Interviewer: The target is an outer membrane beta-barrel protein from Chitinophaga terrae, possibly just one domain of it.

Target sequence: MKNTTVVKFTLLLSMLTPASQLLAQQSNANVNTIRVTGYAGIMHPIVTFGNDGAKFNFNGAYTGGLVTGINLWKSQRVGFSFETVGIITTGNGTSKMSKLLLHPGLLIGLGNGFTLANRAALETSGRYGVTAVLNKVIVKKKDHSYFIALPIPARFGNNLPSTVGVGFQFGLSF

Starting binder, 65 residues: KKEEKKKKILKKMKIFYELFLLILRILPDDDDNDDKERRKKLVAFFKKQLELQFNFYLKNEEEEE

Every structure and every verdict on binding here is computed, and nothing has been measured in a laboratory. In the first round the mutation is F56T, on the binder's second helix. What does F56 do beforehand?

Designer: F56 packs against the target's M97. The mutation is superior by the score, so F56T joins the parent sequence. T56 still reaches M97, and nearby binder residues pick up contacts: L42 with the target's G38, F45 with A40 and Q53 with G86. A likely reading is that this spot doesn't need a large aromatic ring, and a small, more polar side chain serves.

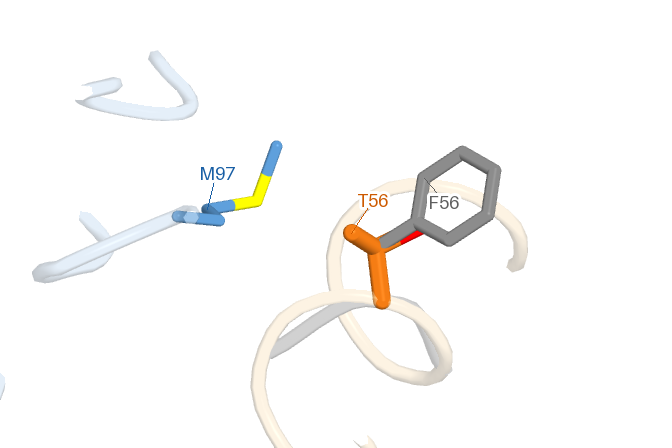
F56T on the binder, with the target's M97; the old side chain is gray, the new one orange and the target blue. These views use one predicted model apiece and draw its polar contacts as dashes; some don't hold up in repeat predictions, and the text doesn't count them.

Interviewer: Next is F45Y, also on helix 2. What is at stake there?

Designer: F45 lies against the target's A40, T68 and F174. With tyrosine, the prediction comes out level, and the parent sequence keeps F45. Y45 holds on to F174 but loses A40 and T68, and the binder's Q53 lets go of G86. The lost contacts alone would suggest a drop, so they don't explain the tie.

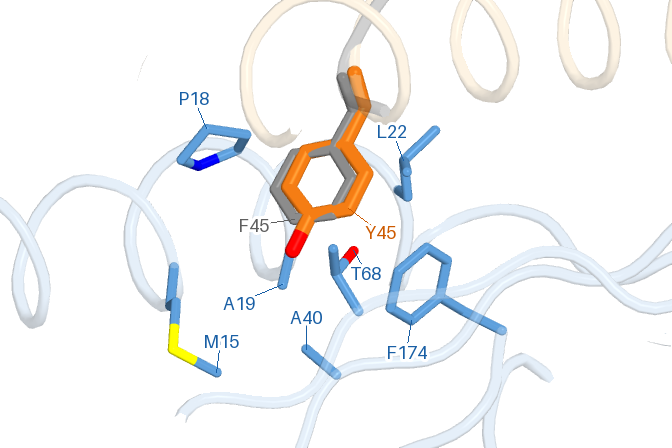
F45Y on the binder, with the target's M15, P18, A19, L22, A40, T68 and F174.

Interviewer: One residue along, the mutation is F46L. What does the phenylalanine touch?

Designer: It sits among the target's T68, G69, I70 and F82, a largely greasy patch. The mutant scores far below the parent sequence, which stays unchanged. L46 keeps only I70, and the whole binder settles differently on the target: I9, L10 and M13 on helix 1 lose contacts with L122 or T124. Leucine is also hydrophobic, so the likely shortfall is the size and aromatic surface of the ring.

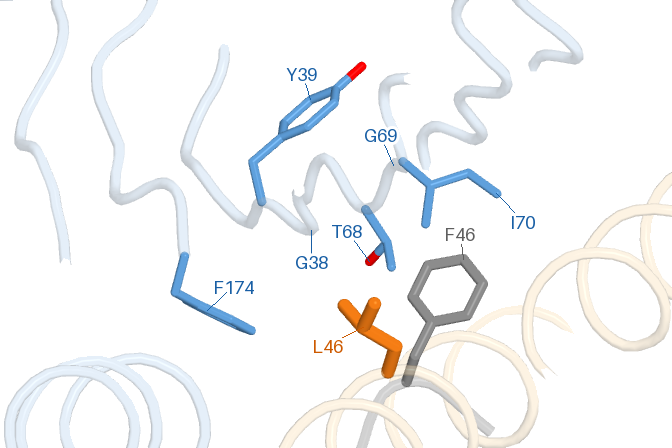
F46L on the binder, with the target's G38, Y39, T68, G69, I70 and F174.

Interviewer: The following round combines K5L and K6A on helix 1 with T56F, which restores the original phenylalanine. What do the old residues contribute?

Designer: K5 hydrogen-bonds to the target's N158, K6 only grazes T124, and T56 packs on M97. The trio comes out far behind in the prediction, and none of it is kept. L5 has just loose contact with S125, G126 and N158, A6 remains at the fringe of T124, and F56 still meets M97. Leucine can't replace lysine's hydrogen bond, which may matter, but the three changes can't be told apart here.

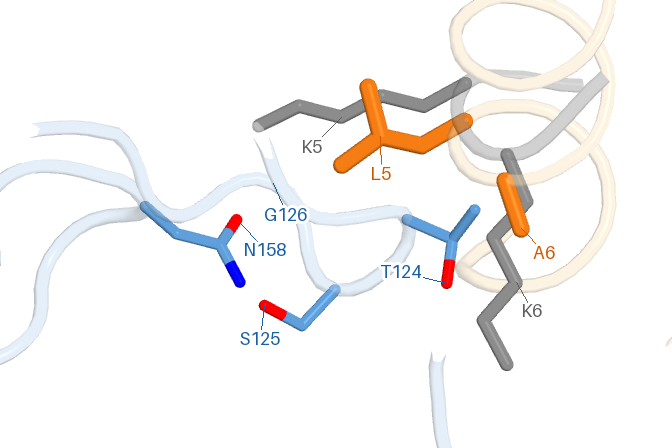
K5L and K6A on the binder, with the target's T124, S125, G126 and N158.

Interviewer: Now F20W, in the middle of helix 1. What surrounds F20?

Designer: The target's I70, F80 and F82, all hydrophobic. Tryptophan is expected to reduce affinity, so F20 stays. W20 touches L72 and F82 but gives up I70 and F80, while the binder's I9, M13 and F45 each lose a contact elsewhere. The chemistry is still greasy and aromatic, so the extra bulk is the likelier problem.

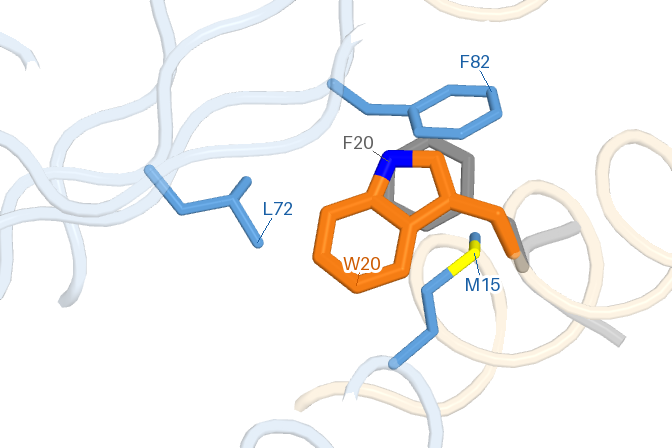
F20W on the binder, with the target's M15, L72 and F82.

Interviewer: The next mutation is N60A, toward the end of helix 2. What does the asparagine do?

Designer: It packs on the target's K96, and its side chain hydrogen-bonds to the backbone of M97. Removing that group makes essentially no difference to the score, and the parent sequence keeps N60. A60 has only faint contact with K96 and M97. The hydrogen bond is gone without a visible penalty, so it probably adds little to the predicted binding.

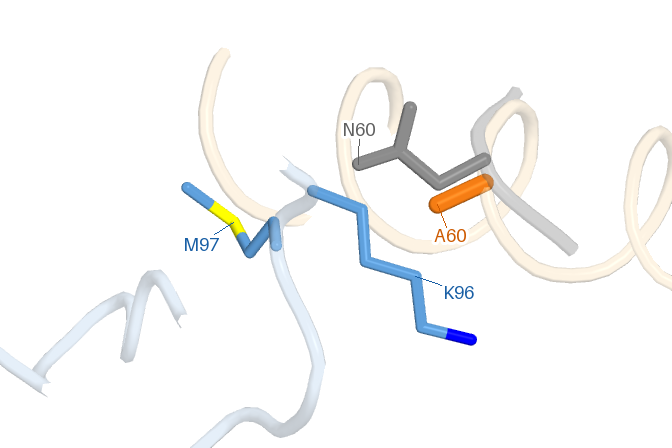
N60A on the binder, with the target's K96 and M97.

Interviewer: Back on helix 1, the mutation is F16Y, which adds one hydroxyl to the ring. What is F16 resting on?

Designer: On the target's F82, L102 and P104. Tyrosine scores above the parent sequence, so F16Y is carried forward with F56T. Y16 keeps all three contacts and adds side-chain hydrogen bonds to the backbone of E83 and H103. The binder's L19 and I23 gain contacts with the F80, L72 and F82 patch, though I9, L10 and M13 lose some at L122 and T124. The likely benefit is a ring that stays packed while its hydroxyl finds polar partners.

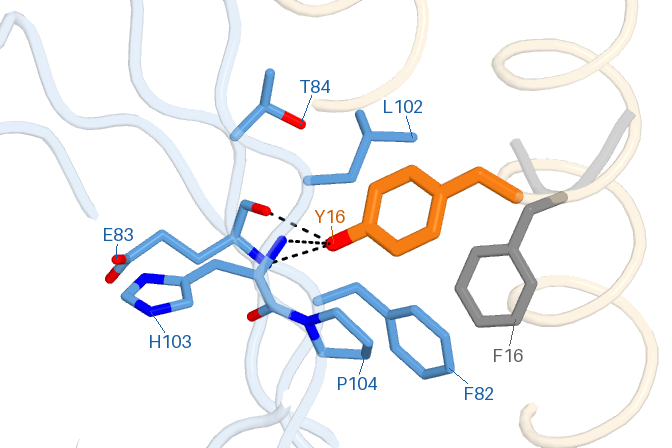
F16Y on the binder, with the target's F82, E83, T84, L102, H103 and P104.

Interviewer: R38W replaces a charged residue at the start of helix 2. What does R38 hold?

Designer: Its side chain hydrogen-bonds to the backbone of the target's V36 and F174. The tryptophan version is inferior by the score, and R38 remains. W38 packs on L22, Q26 and F174, and the binder's F45 also reaches L22. The new hydrophobic contact apparently doesn't make up for the lost hydrogen bonds.

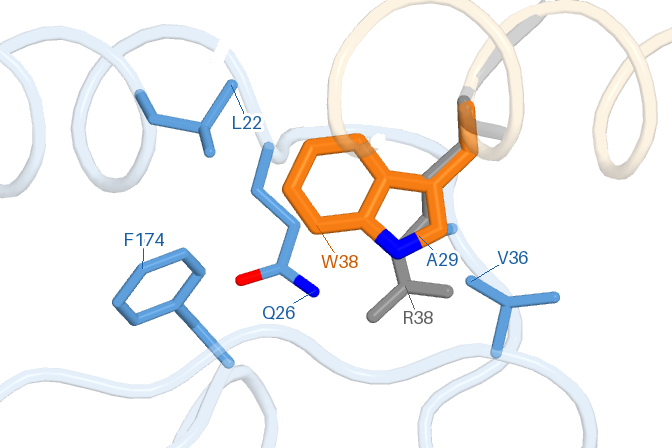
R38W on the binder, with the target's L22, Q26, A29, V36 and F174.

Interviewer: Then three mutations on helix 2 together: L42N, V43E and Q53H. What are they replacing?

Designer: L42 packs on the target's V36, T37 and F174. V43 has slight contact with I70. Q53 hydrogen-bonds to the backbone of L66 and packs on T84. The set falls behind the parent sequence in the prediction and is dropped. N42 now hydrogen-bonds to the backbone of V36 and F174, E43 stays at the margin of I70, and H53 gathers more contacts, including hydrogen bonds to T68 and the backbone of G86. Putting polar N42 where a greasy side chain packed is a plausible cost, but nothing here separates the three.

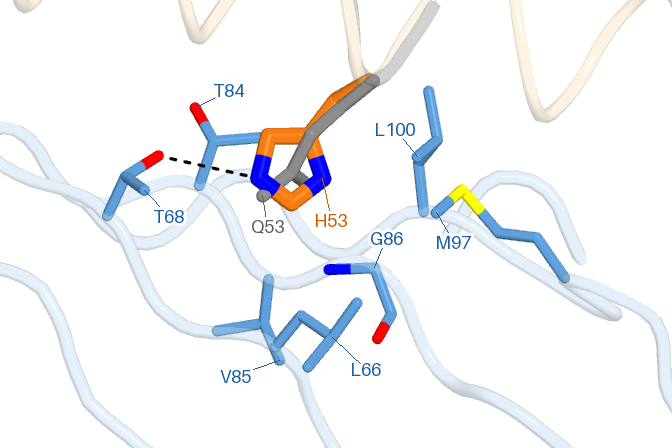
Q53H on the binder, with the target's L66, T68, T84, V85, G86, M97 and L100.

Interviewer: Position 60 returns with N60R. N60 still has its place by K96 and M97?

Designer: Yes, packing on both of those target residues and hydrogen-bonding to the backbone of M97. Arginine leaves the score about where it was, so N60 stays in the parent sequence. R60 makes only light contact with S95, K96 and M97. Like N60A, this suggests a tolerant position, even with a positive charge near the target's K96.

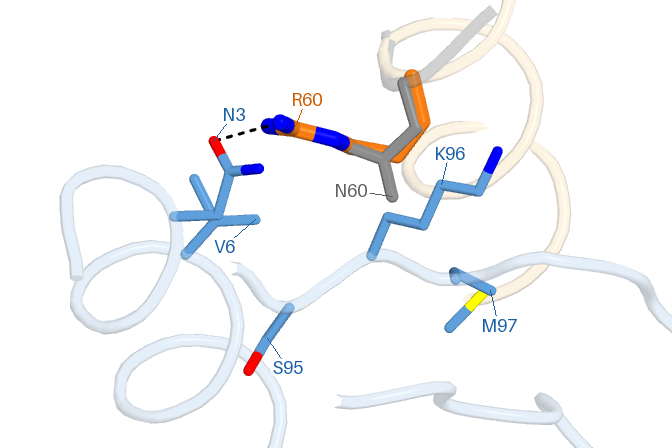
N60R on the binder, with the target's N3, V6, S95, K96 and M97.

Interviewer: And position 20 again, now as F20L. What does the phenylalanine touch in the current parent sequence?

Designer: The target's I70, L72 and F82. Leucine is neither ahead nor behind to any meaningful degree, and F20 is retained. L20 keeps the same three contacts, while the binder's F46 and Q53 gain a few. Beside the F20W result, this hints that the site wants a hydrophobic side chain of moderate size, and not necessarily an aromatic one.

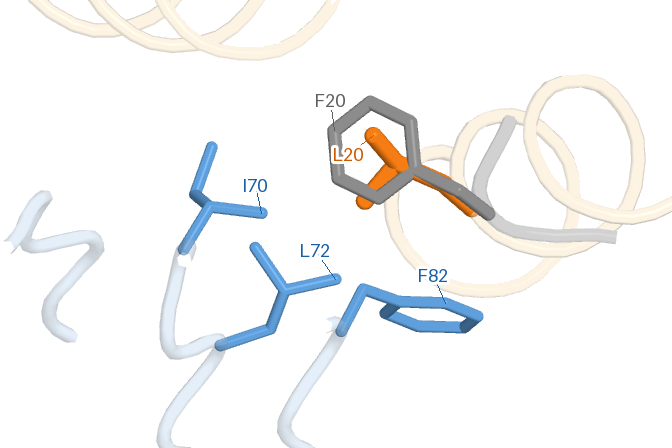
F20L on the binder, with the target's I70, L72 and F82.

Interviewer: Another triple: I9W on helix 1, with F45W and N60S on helix 2. Where do the old residues stand?

Designer: I9 packs on the target's T124, F45 on F174, and N60 on K96 and M97 with its hydrogen bond to the M97 backbone. The combination is expected to enhance affinity, and all three mutations enter the parent sequence. W9 spreads over L102, L122, E123 and T124. W45 covers P18, L22, T68 and F174. S60 keeps the M97 hydrogen bond, and the binder's K5 gains one to the backbone of T124. The broader tryptophan surfaces are the likely source, though the gain can't be divided among the three.

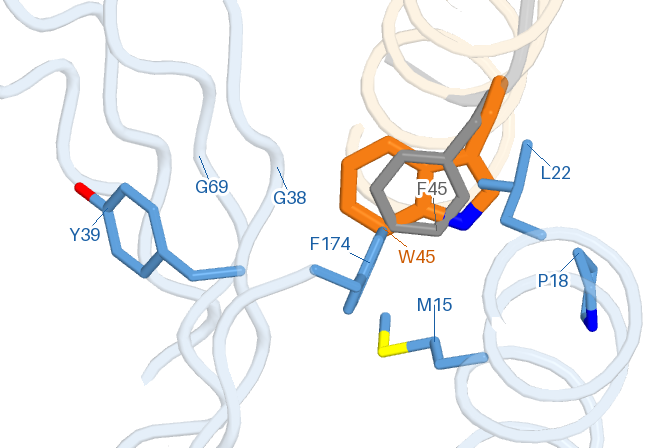
F45W on the binder, with the target's M15, P18, L22, G38, Y39, G69 and F174.

Interviewer: K12M takes a charge off helix 1. Is K12 doing much?

Designer: Very little: it lies at the edge of the target's L102 and L122. The score hardly moves, and K12 stays. M12 has the same marginal contacts, so swapping charge for grease probably changes little because the side chain is scarcely involved.

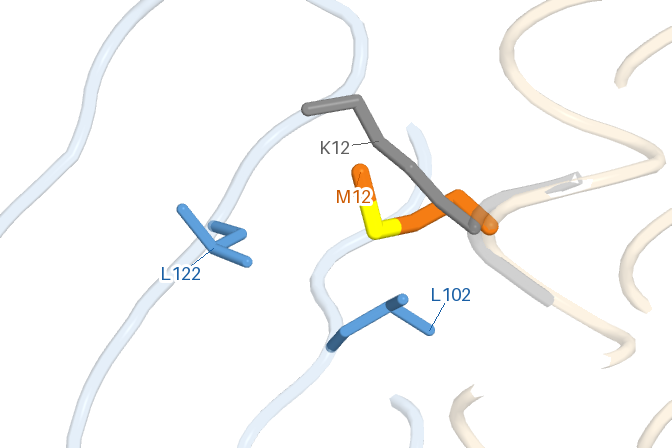
K12M on the binder, with the target's L102 and L122.

Interviewer: W9H tests the new tryptophan alone. What would it give up?

Designer: W9 packs on the target's L102, L122, E123 and T124. Histidine scores far below the parent sequence, so W9 remains. H9 keeps only T124, the binder shifts in its predicted placement, K5 loses its hydrogen bond to the T124 backbone, and I23 loses L72. A smaller, more polar ring probably can't cover this greasy stretch. The round shows that tryptophan beats histidine here, not by how much it beats the original isoleucine.

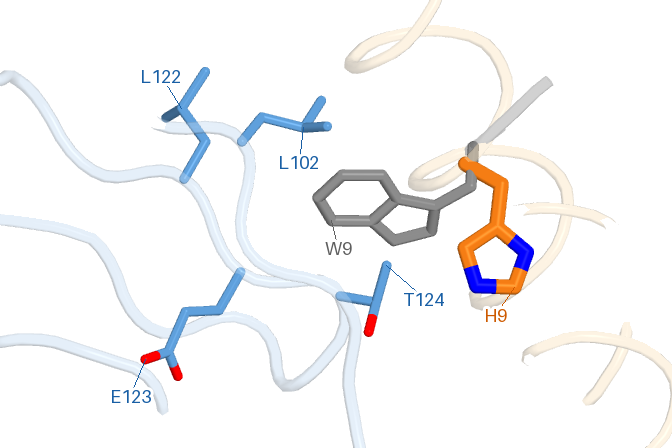
W9H on the binder, with the target's L102, L122, E123 and T124.

Interviewer: L19A trims a side chain on helix 1. What does L19 meet?

Designer: The target's F82. The shorter version ties with the parent sequence, which keeps L19. A19 still touches F82, so the extra bulk of leucine seems to add little.

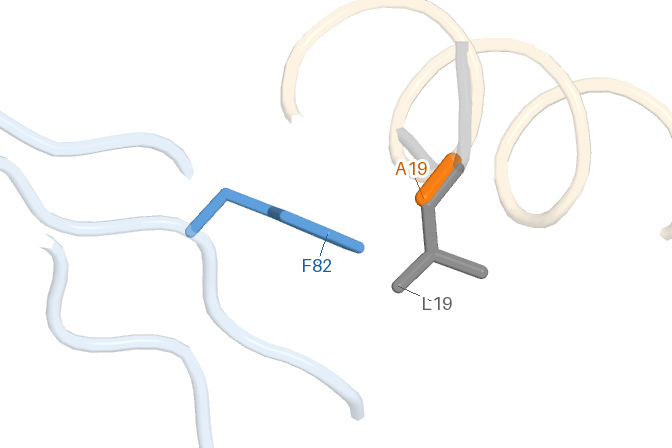
L19A on the binder, with the target's F82.

Interviewer: And K41L, on helix 2?

Designer: K41 hydrogen-bonds to the target's Q25. The mutant performs on a par with the parent sequence, and K41 is kept. L41 packs on L22 and Q25 instead, so a hydrophobic contact may roughly offset the lost hydrogen bond.

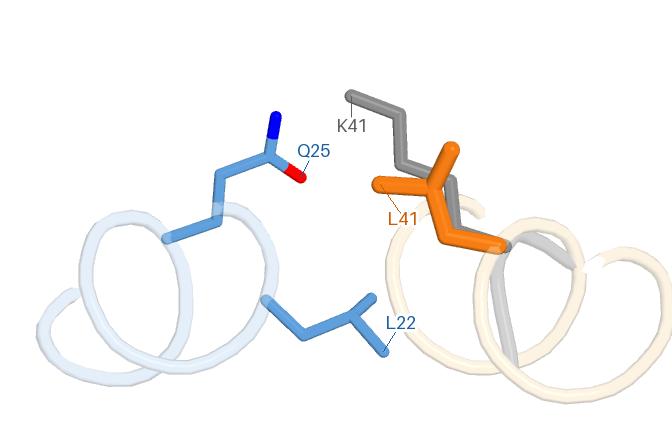
K41L on the binder, with the target's L22 and Q25.

Interviewer: Which sequence stands as the overall best?

Designer: The parent sequence carrying F56T, F16Y, I9W, F45W and N60S, which scores far above the starting binder.

Final binder: KKEEKKKKWLKKMKIYYELFLLILRILPDDDDNDDKERRKKLVAWFKKQLELQFNTYLKSEEEEE

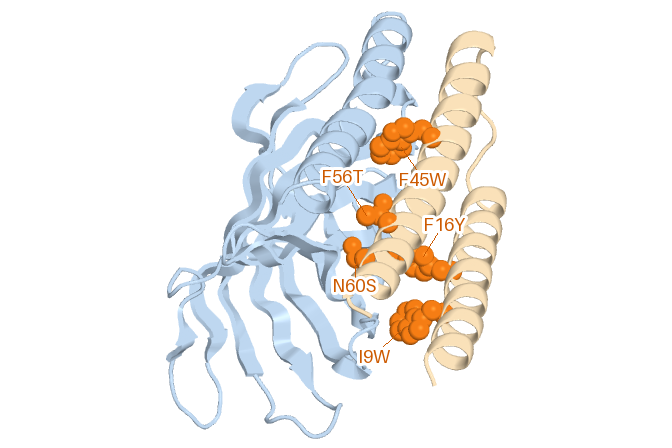
The whole final complex, with the target pale blue, the binder pale orange and the side chains that differ from the start shown as orange spheres.

Interviewer: So what does this target want from a binder?

Designer: The predictions favor a greasy face on both helices, with polar groups placed where the target's backbone can be reached. At position 46, keep phenylalanine against G69, I70 and F82; leucine is much worse. At 20, a phenylalanine or leucine suits I70, L72 and F82, but tryptophan doesn't. At 9, a broad tryptophan suits the stretch from L102 to T124, and histidine is a poor substitute. At 16, tyrosine combines packing with hydrogen bonding.

On helix 2, R38 is worth keeping for its backbone hydrogen bonds. Tryptophan at 45 looks promising beside P18, L22 and F174, but its support comes from a combined round. The same doubt covers the warnings against a polar residue at 42 and against losing K5.

Positions 12, 19, 41 and 60 tolerate change, so they are poor places to seek large gains. Position 56 does well with a small threonine. Above all, avoid trading a well-packed aromatic for something smaller without checking its neighbors, and avoid assuming that a bigger ring always helps.